Designing a helical minibinder against thioredoxin

The target was a thioredoxin from Chloroflexota, with this sequence: MSELLSLNDSTFEKTVLQSAQPALIEFGAVWCAPCKRQEPILVELSKTWSDQCQFFKVDVDESTNLTMQFQVMSVPTMVLIVDGQEVERFTGLQNREKLVEKVEPYLS

The starting design was a minibinder of 65 residues: SEEDEELEDYLYKQLILASKLIGVRLRKGEREGMSMEEFKRKHREVLRDFEELVREYERVKRRRQ

This is the structural model for those sequences.
Amino acid sequence: MSELLSLNDSTFEKTVLQSAQPALIEFGAVWCAPCKRQEPILVELSKTWSDQCQFFKVDVDESTNLTMQFQVMSVPTMVLIVDGQEVERFTGLQNREKLVEKVEPYLS
Amino acid sequence: SEEDEELEDYLYKQLILASKLIGVRLRKGEREGMSMEEFKRKHREVLRDFEELVREYERVKRRRQ
Repeated sequence: MSELLSLNDSTFEKTVLQSAQPALIEFGAVWCAPCKRQEPILVELSKTWSDQCQFFKVDVDESTNLTMQFQVMSVPTMVLIVDGQEVERFTGLQNREKLVEKVEPYLS
Repeated sequence: SEEDEELEDYLYKQLILASKLIGVRLRKGEREGMSMEEFKRKHREVLRDFEELVREYERVKRRRQ
């Protein structure tokens, strides 16, 4: 069981847009082997930034509207939302250092 | 190998996902009166990425044969 909270079309507005915290959203799928390698990194960061950033996952096969809304072409894709706006996007497997470099400036 | 089988399935499903996005953009362009040449220019990076995905898929298939 993943420690990342699931998002879908019906919960996105209430959980992401109405939150004051940044949100990092991973778009993935059960058939995505690189996603399985990405998730432990995201879980570790979710613990490190537990009061500074929310972490979510979206299954692209279950949440088609969100997937198309964010124009996701491939998995994994991570999107950072700050104040309801996309501020960073990462495609493909990303190491911890890259995520910290790009995300940390938006935290606080 | 089992790793190659998993990789091939992953790449195939990536192609399906990418094709859905391209299809949505194509229909939007058609509604806006966009020519195919205009579509290809506007979405050049997406189409290039799709072509690269096709090539990667072909490489894995060749390895398995």

The site lay around the target's active-site segment, at Trp31, Cys32 and Pro34, and extended across Val60, the helical residues Thr67 and Met68, and a loop running from Gln71 to Val75. Much of this surface is hydrophobic, but it also offers polar side chains and exposed backbone. The binder began with its first helix lying along the site and its second helix reaching target Met73. All structures and binding effects described here were computed, and none was measured. Each round tested a mutation in the working design, meaning the best design up to that point.

Round 1. With Tyr10Leu, in the binder's first helix, predicted affinity fell. The tyrosine had rested against target Trp31, Cys32 and Pro34 and formed a hydrogen bond to the backbone of Val75. The leucine variant could not be placed reliably on the target, so its contacts were unknown. Leucine is hydrophobic but shorter, and it probably made a poor substitute for a flat ring.

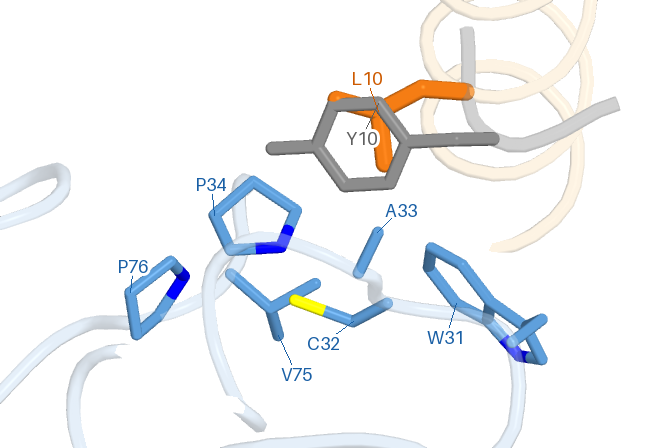
Tyr10Leu beside target Trp31, Cys32, Pro34 and Val75, with the old side chain in gray, the new one in orange and target residues in blue. Here and below, any dashes link polar atoms that lie close in one sampled model; the text goes by what most predictions agree on, which may be fewer bonds.

Round 2. Ala18Asp sent computed binding sharply down. The small methyl group of this first-helix alanine had touched target Met73, and with aspartate no dependable model of the complex emerged. A likely reason was the cost of stripping water from a carboxylate to set it against a nonpolar methionine.

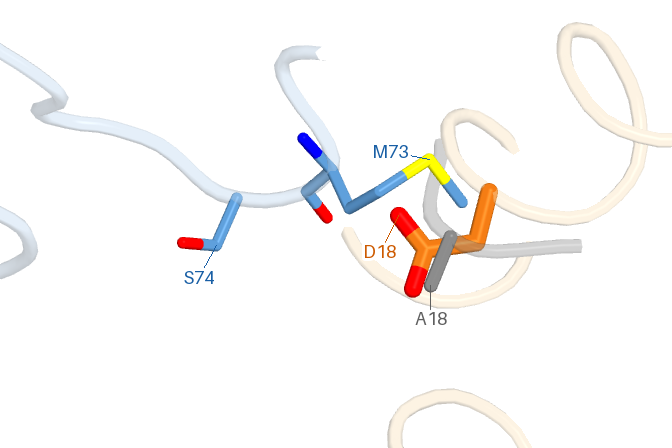
Ala18Asp with target Met73 and Ser74.

Round 3. Gln14Tyr was predicted to be very harmful. From the first helix, the glutamine had lain against target Trp31 and Ser74 while hydrogen bonding to the backbone of Val75. The variant's position on the target was uncertain. A rigid, bulky ring presumably could not reproduce the fit of a slender side chain ending in an amide.

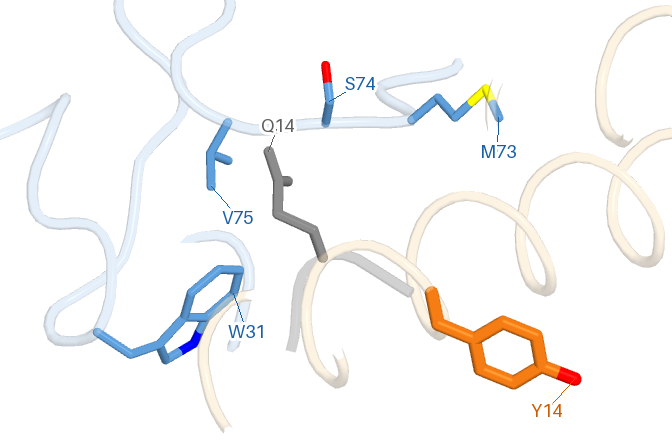
Gln14Tyr laid onto the earlier design's pose, near target Trp31, Ser74 and Val75.

Round 4. Predicted affinity fell steeply with Tyr10Lys. The ring that had covered target Trp31, Cys32 and Pro34 was replaced by a flexible, charged chain, and no trustworthy pose was found. The loss exceeded that with leucine, suggesting that this nonpolar patch tolerated a charge even less than a change of shape.

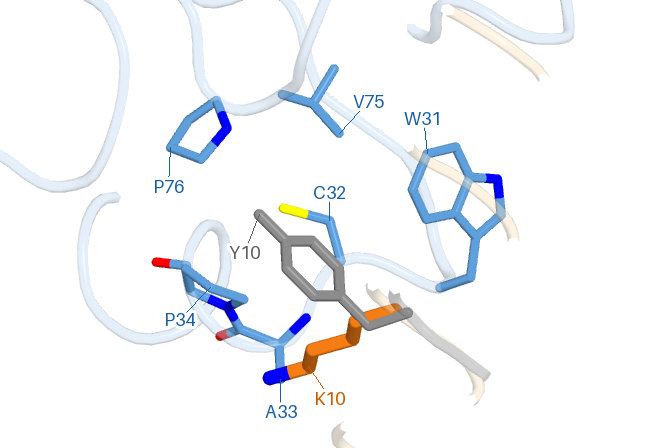
Tyr10Lys laid onto the earlier design's pose, near target Trp31, Cys32, Pro34 and Val75.

Round 5. Val46Lys, in the binder's second helix, made computed binding go up. Valine had reached only target Met73. Lysine kept that contact, lay against Gln71 and formed a hydrogen bond to it, a plausible use of a long hydrocarbon stem with a polar tip. Elsewhere, binder Arg25 lost its own hydrogen bond to Gln71, and binder Asp49 no longer touched Met73. Lys46 was carried into the working design.

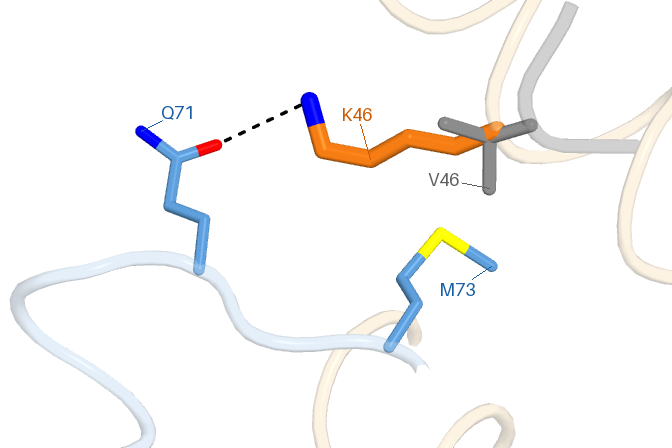
Val46Lys with target Gln71 and Met73.

Round 6. Lys46Thr left predicted affinity about the same. Threonine touched target Met73 but gave up the lysine's contact and hydrogen bond with Gln71. Binder Arg25 regained its bond to Gln71 and binder Lys20 met target Met68, which may have compensated. A direct bond from position 46 therefore seemed dispensable, although the working design kept lysine.

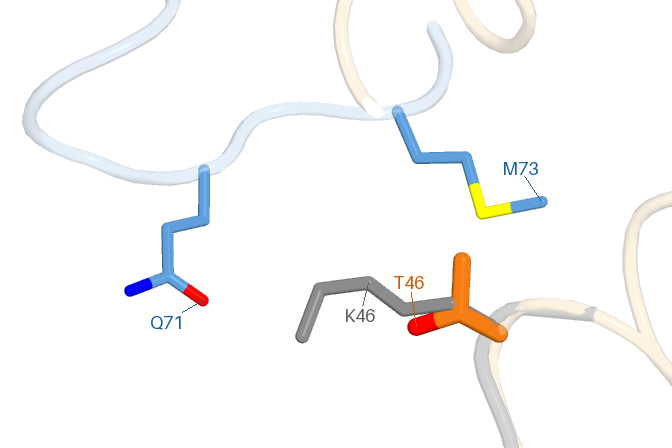
Lys46Thr with target Gln71 and Met73.

Round 7. Computed binding went down with Ala18Tyr. In the working design the alanine only grazed target Met73, whereas tyrosine packed against it, and binder Glu6 gained a contact with target Ala33. These added contacts did not explain the loss. Together with the aspartate result, it suggested that position 18 was best left small and nonpolar.

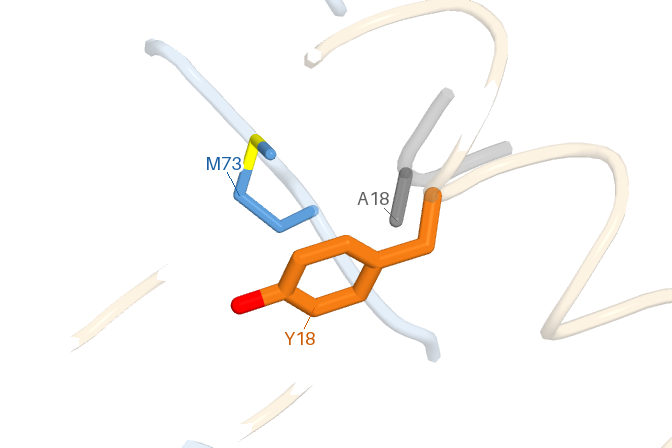
Ala18Tyr with target Met73.

Round 8. Lys46Arg was predicted to be harmless, with no clear benefit either. Like lysine, arginine hydrogen bonded to target Gln71 and rested on Met73, though it no longer packed against Gln71. Binder Lys20 again picked up a contact with target Met68. The two long, basic side chains appeared roughly interchangeable here, and lysine stayed.

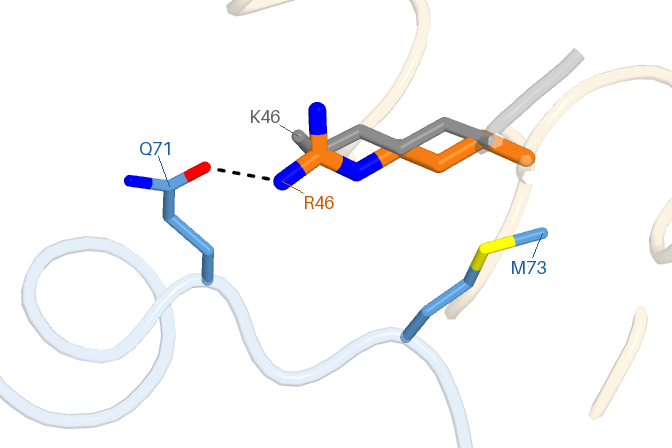
Lys46Arg with target Gln71 and Met73.

Round 9. Gln14Ala caused a large fall in predicted affinity. Cutting the side chain to a methyl group removed the means of both bonding to the target's Val75 backbone and filling the space by Trp31 and Ser74. The variant had no reliable pose. Since a smaller residue fared badly too, excess bulk could not be the only hazard at position 14.

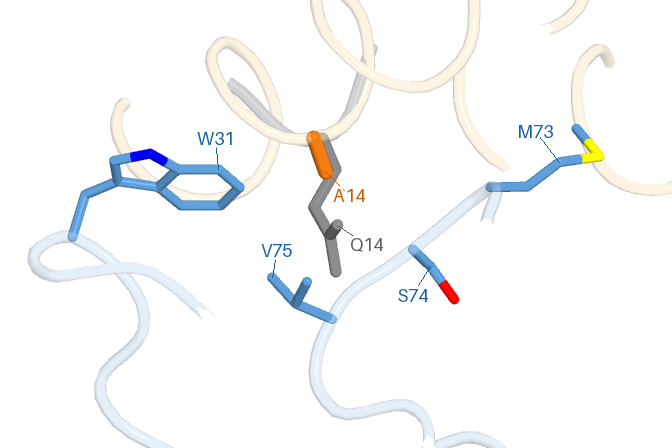
Gln14Ala laid onto the earlier design's pose, near target Trp31, Ser74 and Val75.

Round 10. Under Leu17Ala, computed binding dropped a long way. This leucine, midway along the first helix, had nestled against target Val60, Met73 and Ser74, and without it the binder could not be positioned with confidence. Alanine suits a helix well, so the loss more likely reflected missing hydrophobic volume at the centre of the interface.

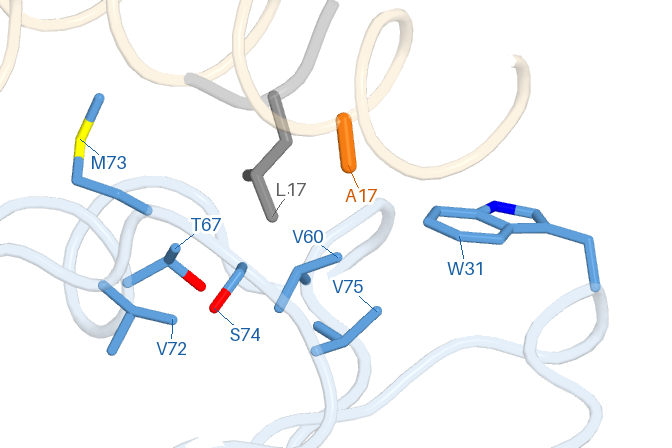
Leu17Ala among target residues including Val60, Met73 and Ser74.

Round 11. Predicted affinity rose with Tyr10Phe. Phenylalanine retained the packing against target Trp31, Cys32 and Pro34 but, lacking a hydroxyl, made no hydrogen bond to the Val75 backbone. Set beside leucine and lysine, this pointed to the aromatic ring as the valuable feature. The tyrosine's bond may not have repaid the cost of taking its hydroxyl out of water. Phe10 joined Lys46 in the working design.

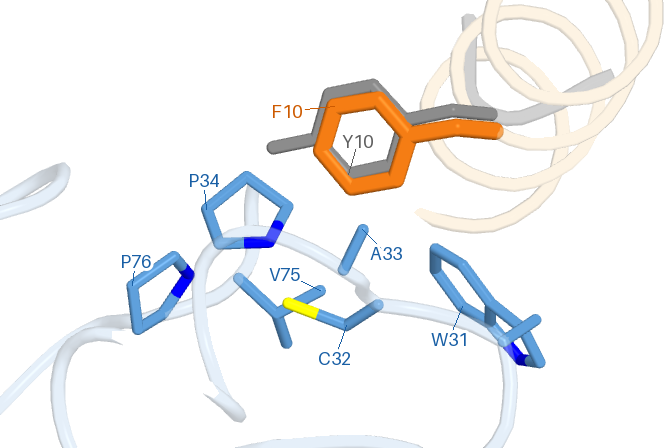
Tyr10Phe with target Trp31, Cys32, Pro34 and Val75.

Round 12. Leu21Val, in the first helix, was predicted to be helpful. Valine touched the same target residues that leucine did by this stage: Met68, Gln71 and Met73. In addition, binder Ile22 now reached Met73 and binder Arg25 settled against Gln71. The shorter side chain may have let this end of the helix sit more snugly. Val21 was kept.

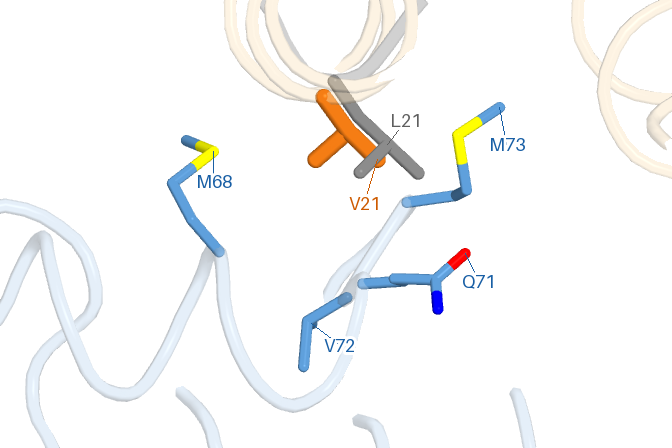
Leu21Val with target Met68, Gln71 and Met73.

Round 13. Arg25Lys lowered computed binding. Near the end of the first helix, the arginine had lain against target Gln71, and lysine did the same, so the contacts gave no clear reason. Because both residues are positive, charge alone was evidently not enough. Arginine's broad guanidinium group may have suited the glutamine better.

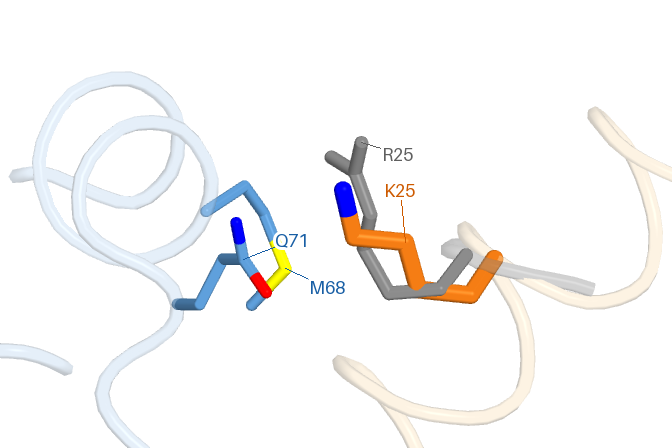
Arg25Lys with target Met68 and Gln71.

Round 14. Arg25Phe was predicted to be harmful. The ring packed against target Gln71 just as arginine had, again leaving the loss unexplained by contacts. Lysine had offered charge without a flat group, and phenylalanine a flat group without charge, so the position possibly favored arginine's combination of the two.

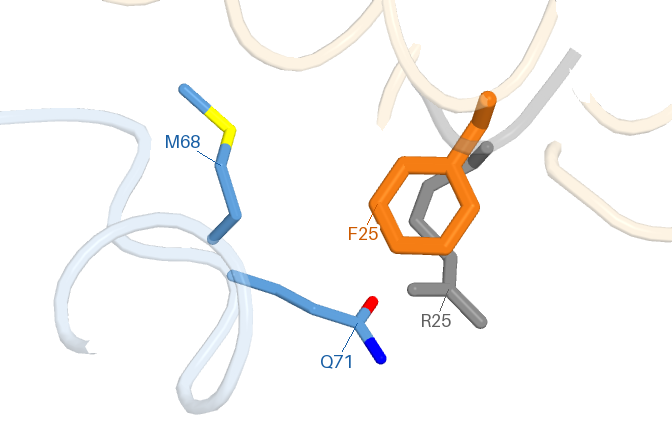
Arg25Phe with target Met68 and Gln71.

Round 15. With Gln14Phe, predicted affinity fell heavily. Phenylalanine had no polar group to replace the glutamine's hydrogen bond to the target's Val75 backbone, and how it sat by Trp31 and Ser74 could not be modelled reliably. Tyrosine, alanine and phenylalanine had now all fared badly, consistent with a need for both glutamine's shape and its amide.

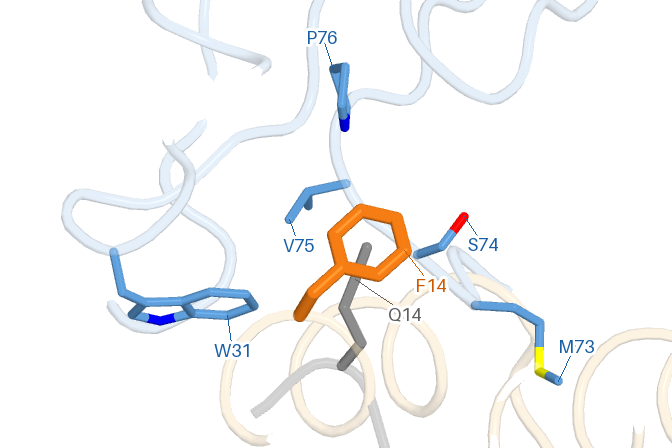
Gln14Phe laid onto the earlier design's pose, near target Trp31, Ser74 and Val75.

Round 16. Computed binding went far down with Lys13Val. This first-helix lysine had leaned on target Trp31, probably as lysines often do, with its long stem along the indole ring. No convincing pose was obtained for the variant. Valine may have been too short to cover the ring, and its branching close to the backbone is also less favorable in a helix.

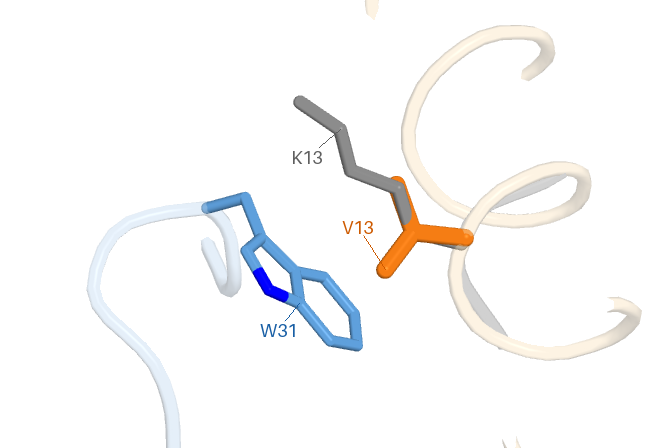
Lys13Val laid onto the earlier design's pose, near target Trp31.

Round 17. Lys46Ile was predicted to be strongly harmful. Isoleucine kept the contact with target Met73 but lost the packing and hydrogen bond with Gln71, while binder Arg25 formed hydrogen bonds to Gln71 and the Met68 backbone. The lost bond alone hardly accounted for so large a fall, since threonine had lacked it too, albeit in an earlier working design. Polarity was a better guess, as lysine, arginine and threonine all fared well here, unlike valine and isoleucine.

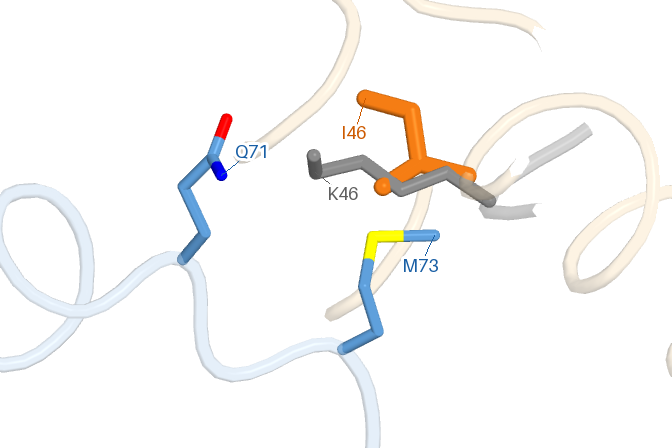
Lys46Ile with target Gln71 and Met73.

Round 18. Predicted affinity fell with Val21Ile. Isoleucine preserved valine's contacts with target Met68, Gln71 and Met73 and also reached Thr67 and Val72. Touching more of the target was thus no guarantee of improvement. Both leucine and isoleucine fared worse than valine, suggesting that the space was too tight for an extra carbon.

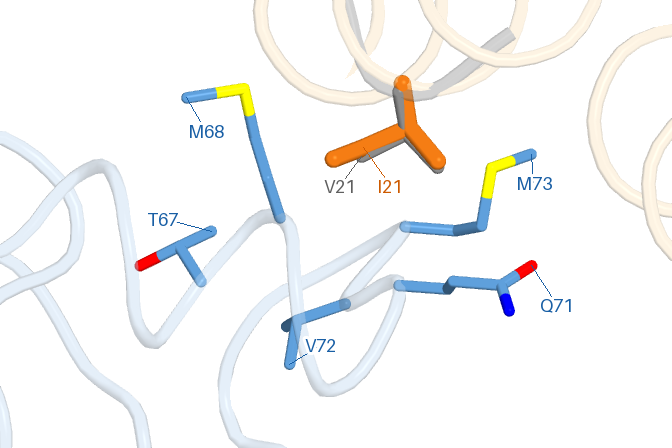
Val21Ile with target Thr67, Met68, Gln71, Val72 and Met73.

The best design overall was the one reached in round 12, carrying Tyr10Phe, Leu21Val and Val46Lys. Its computed binding was far above that of the starting design, and its interface was modelled with confidence.

Its sequence was: SEEDEELEDFLYKQLILASKVIGVRLRKGEREGMSMEEFKRKHREKLRDFEELVREYERVKRRRQ

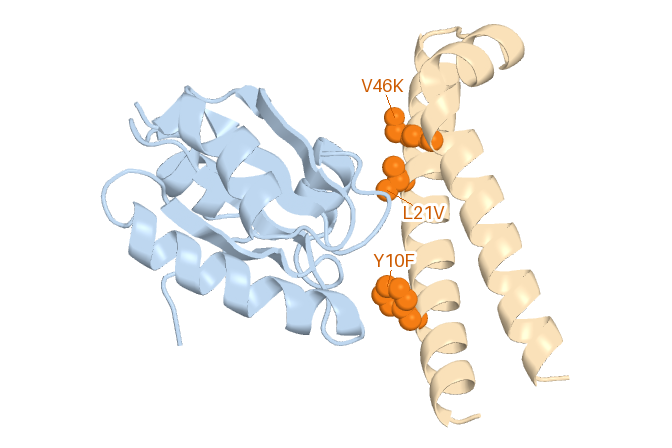
The whole final complex, with the target in pale blue, the binder in pale orange and the side chains that differ from the start as orange spheres.

For this target, the predictions favored an interface carried mainly by the binder's first helix. Around target Trp31, they favored an aromatic ring at binder position 10, preferably phenylalanine, a long lysine at 13, and glutamine at 14 to bond with the Val75 backbone. Around target Met73, they favored a substantial hydrophobic leucine at 17, a small alanine at 18 and a compact valine at 21. Binder Ile22 and Val24 added contacts with target Met73 and Met68, respectively, but were never varied. Beside target Gln71, arginine was preferred at 25, along with a polar residue at 46 on the second helix, where lysine, arginine and threonine performed similarly.

The predictions disfavored leucine at 10, a charge at 10 or 18, shortening the side chains at 13, 14 or 17, and rings at 14, 18 or 25. They also disfavored lysine at 25, extra bulk at 21 and branched hydrophobic residues at 46. Throughout, computed binding appeared to depend more on matching each side chain's size and polarity to its surroundings than on adding contacts or hydrogen bonds.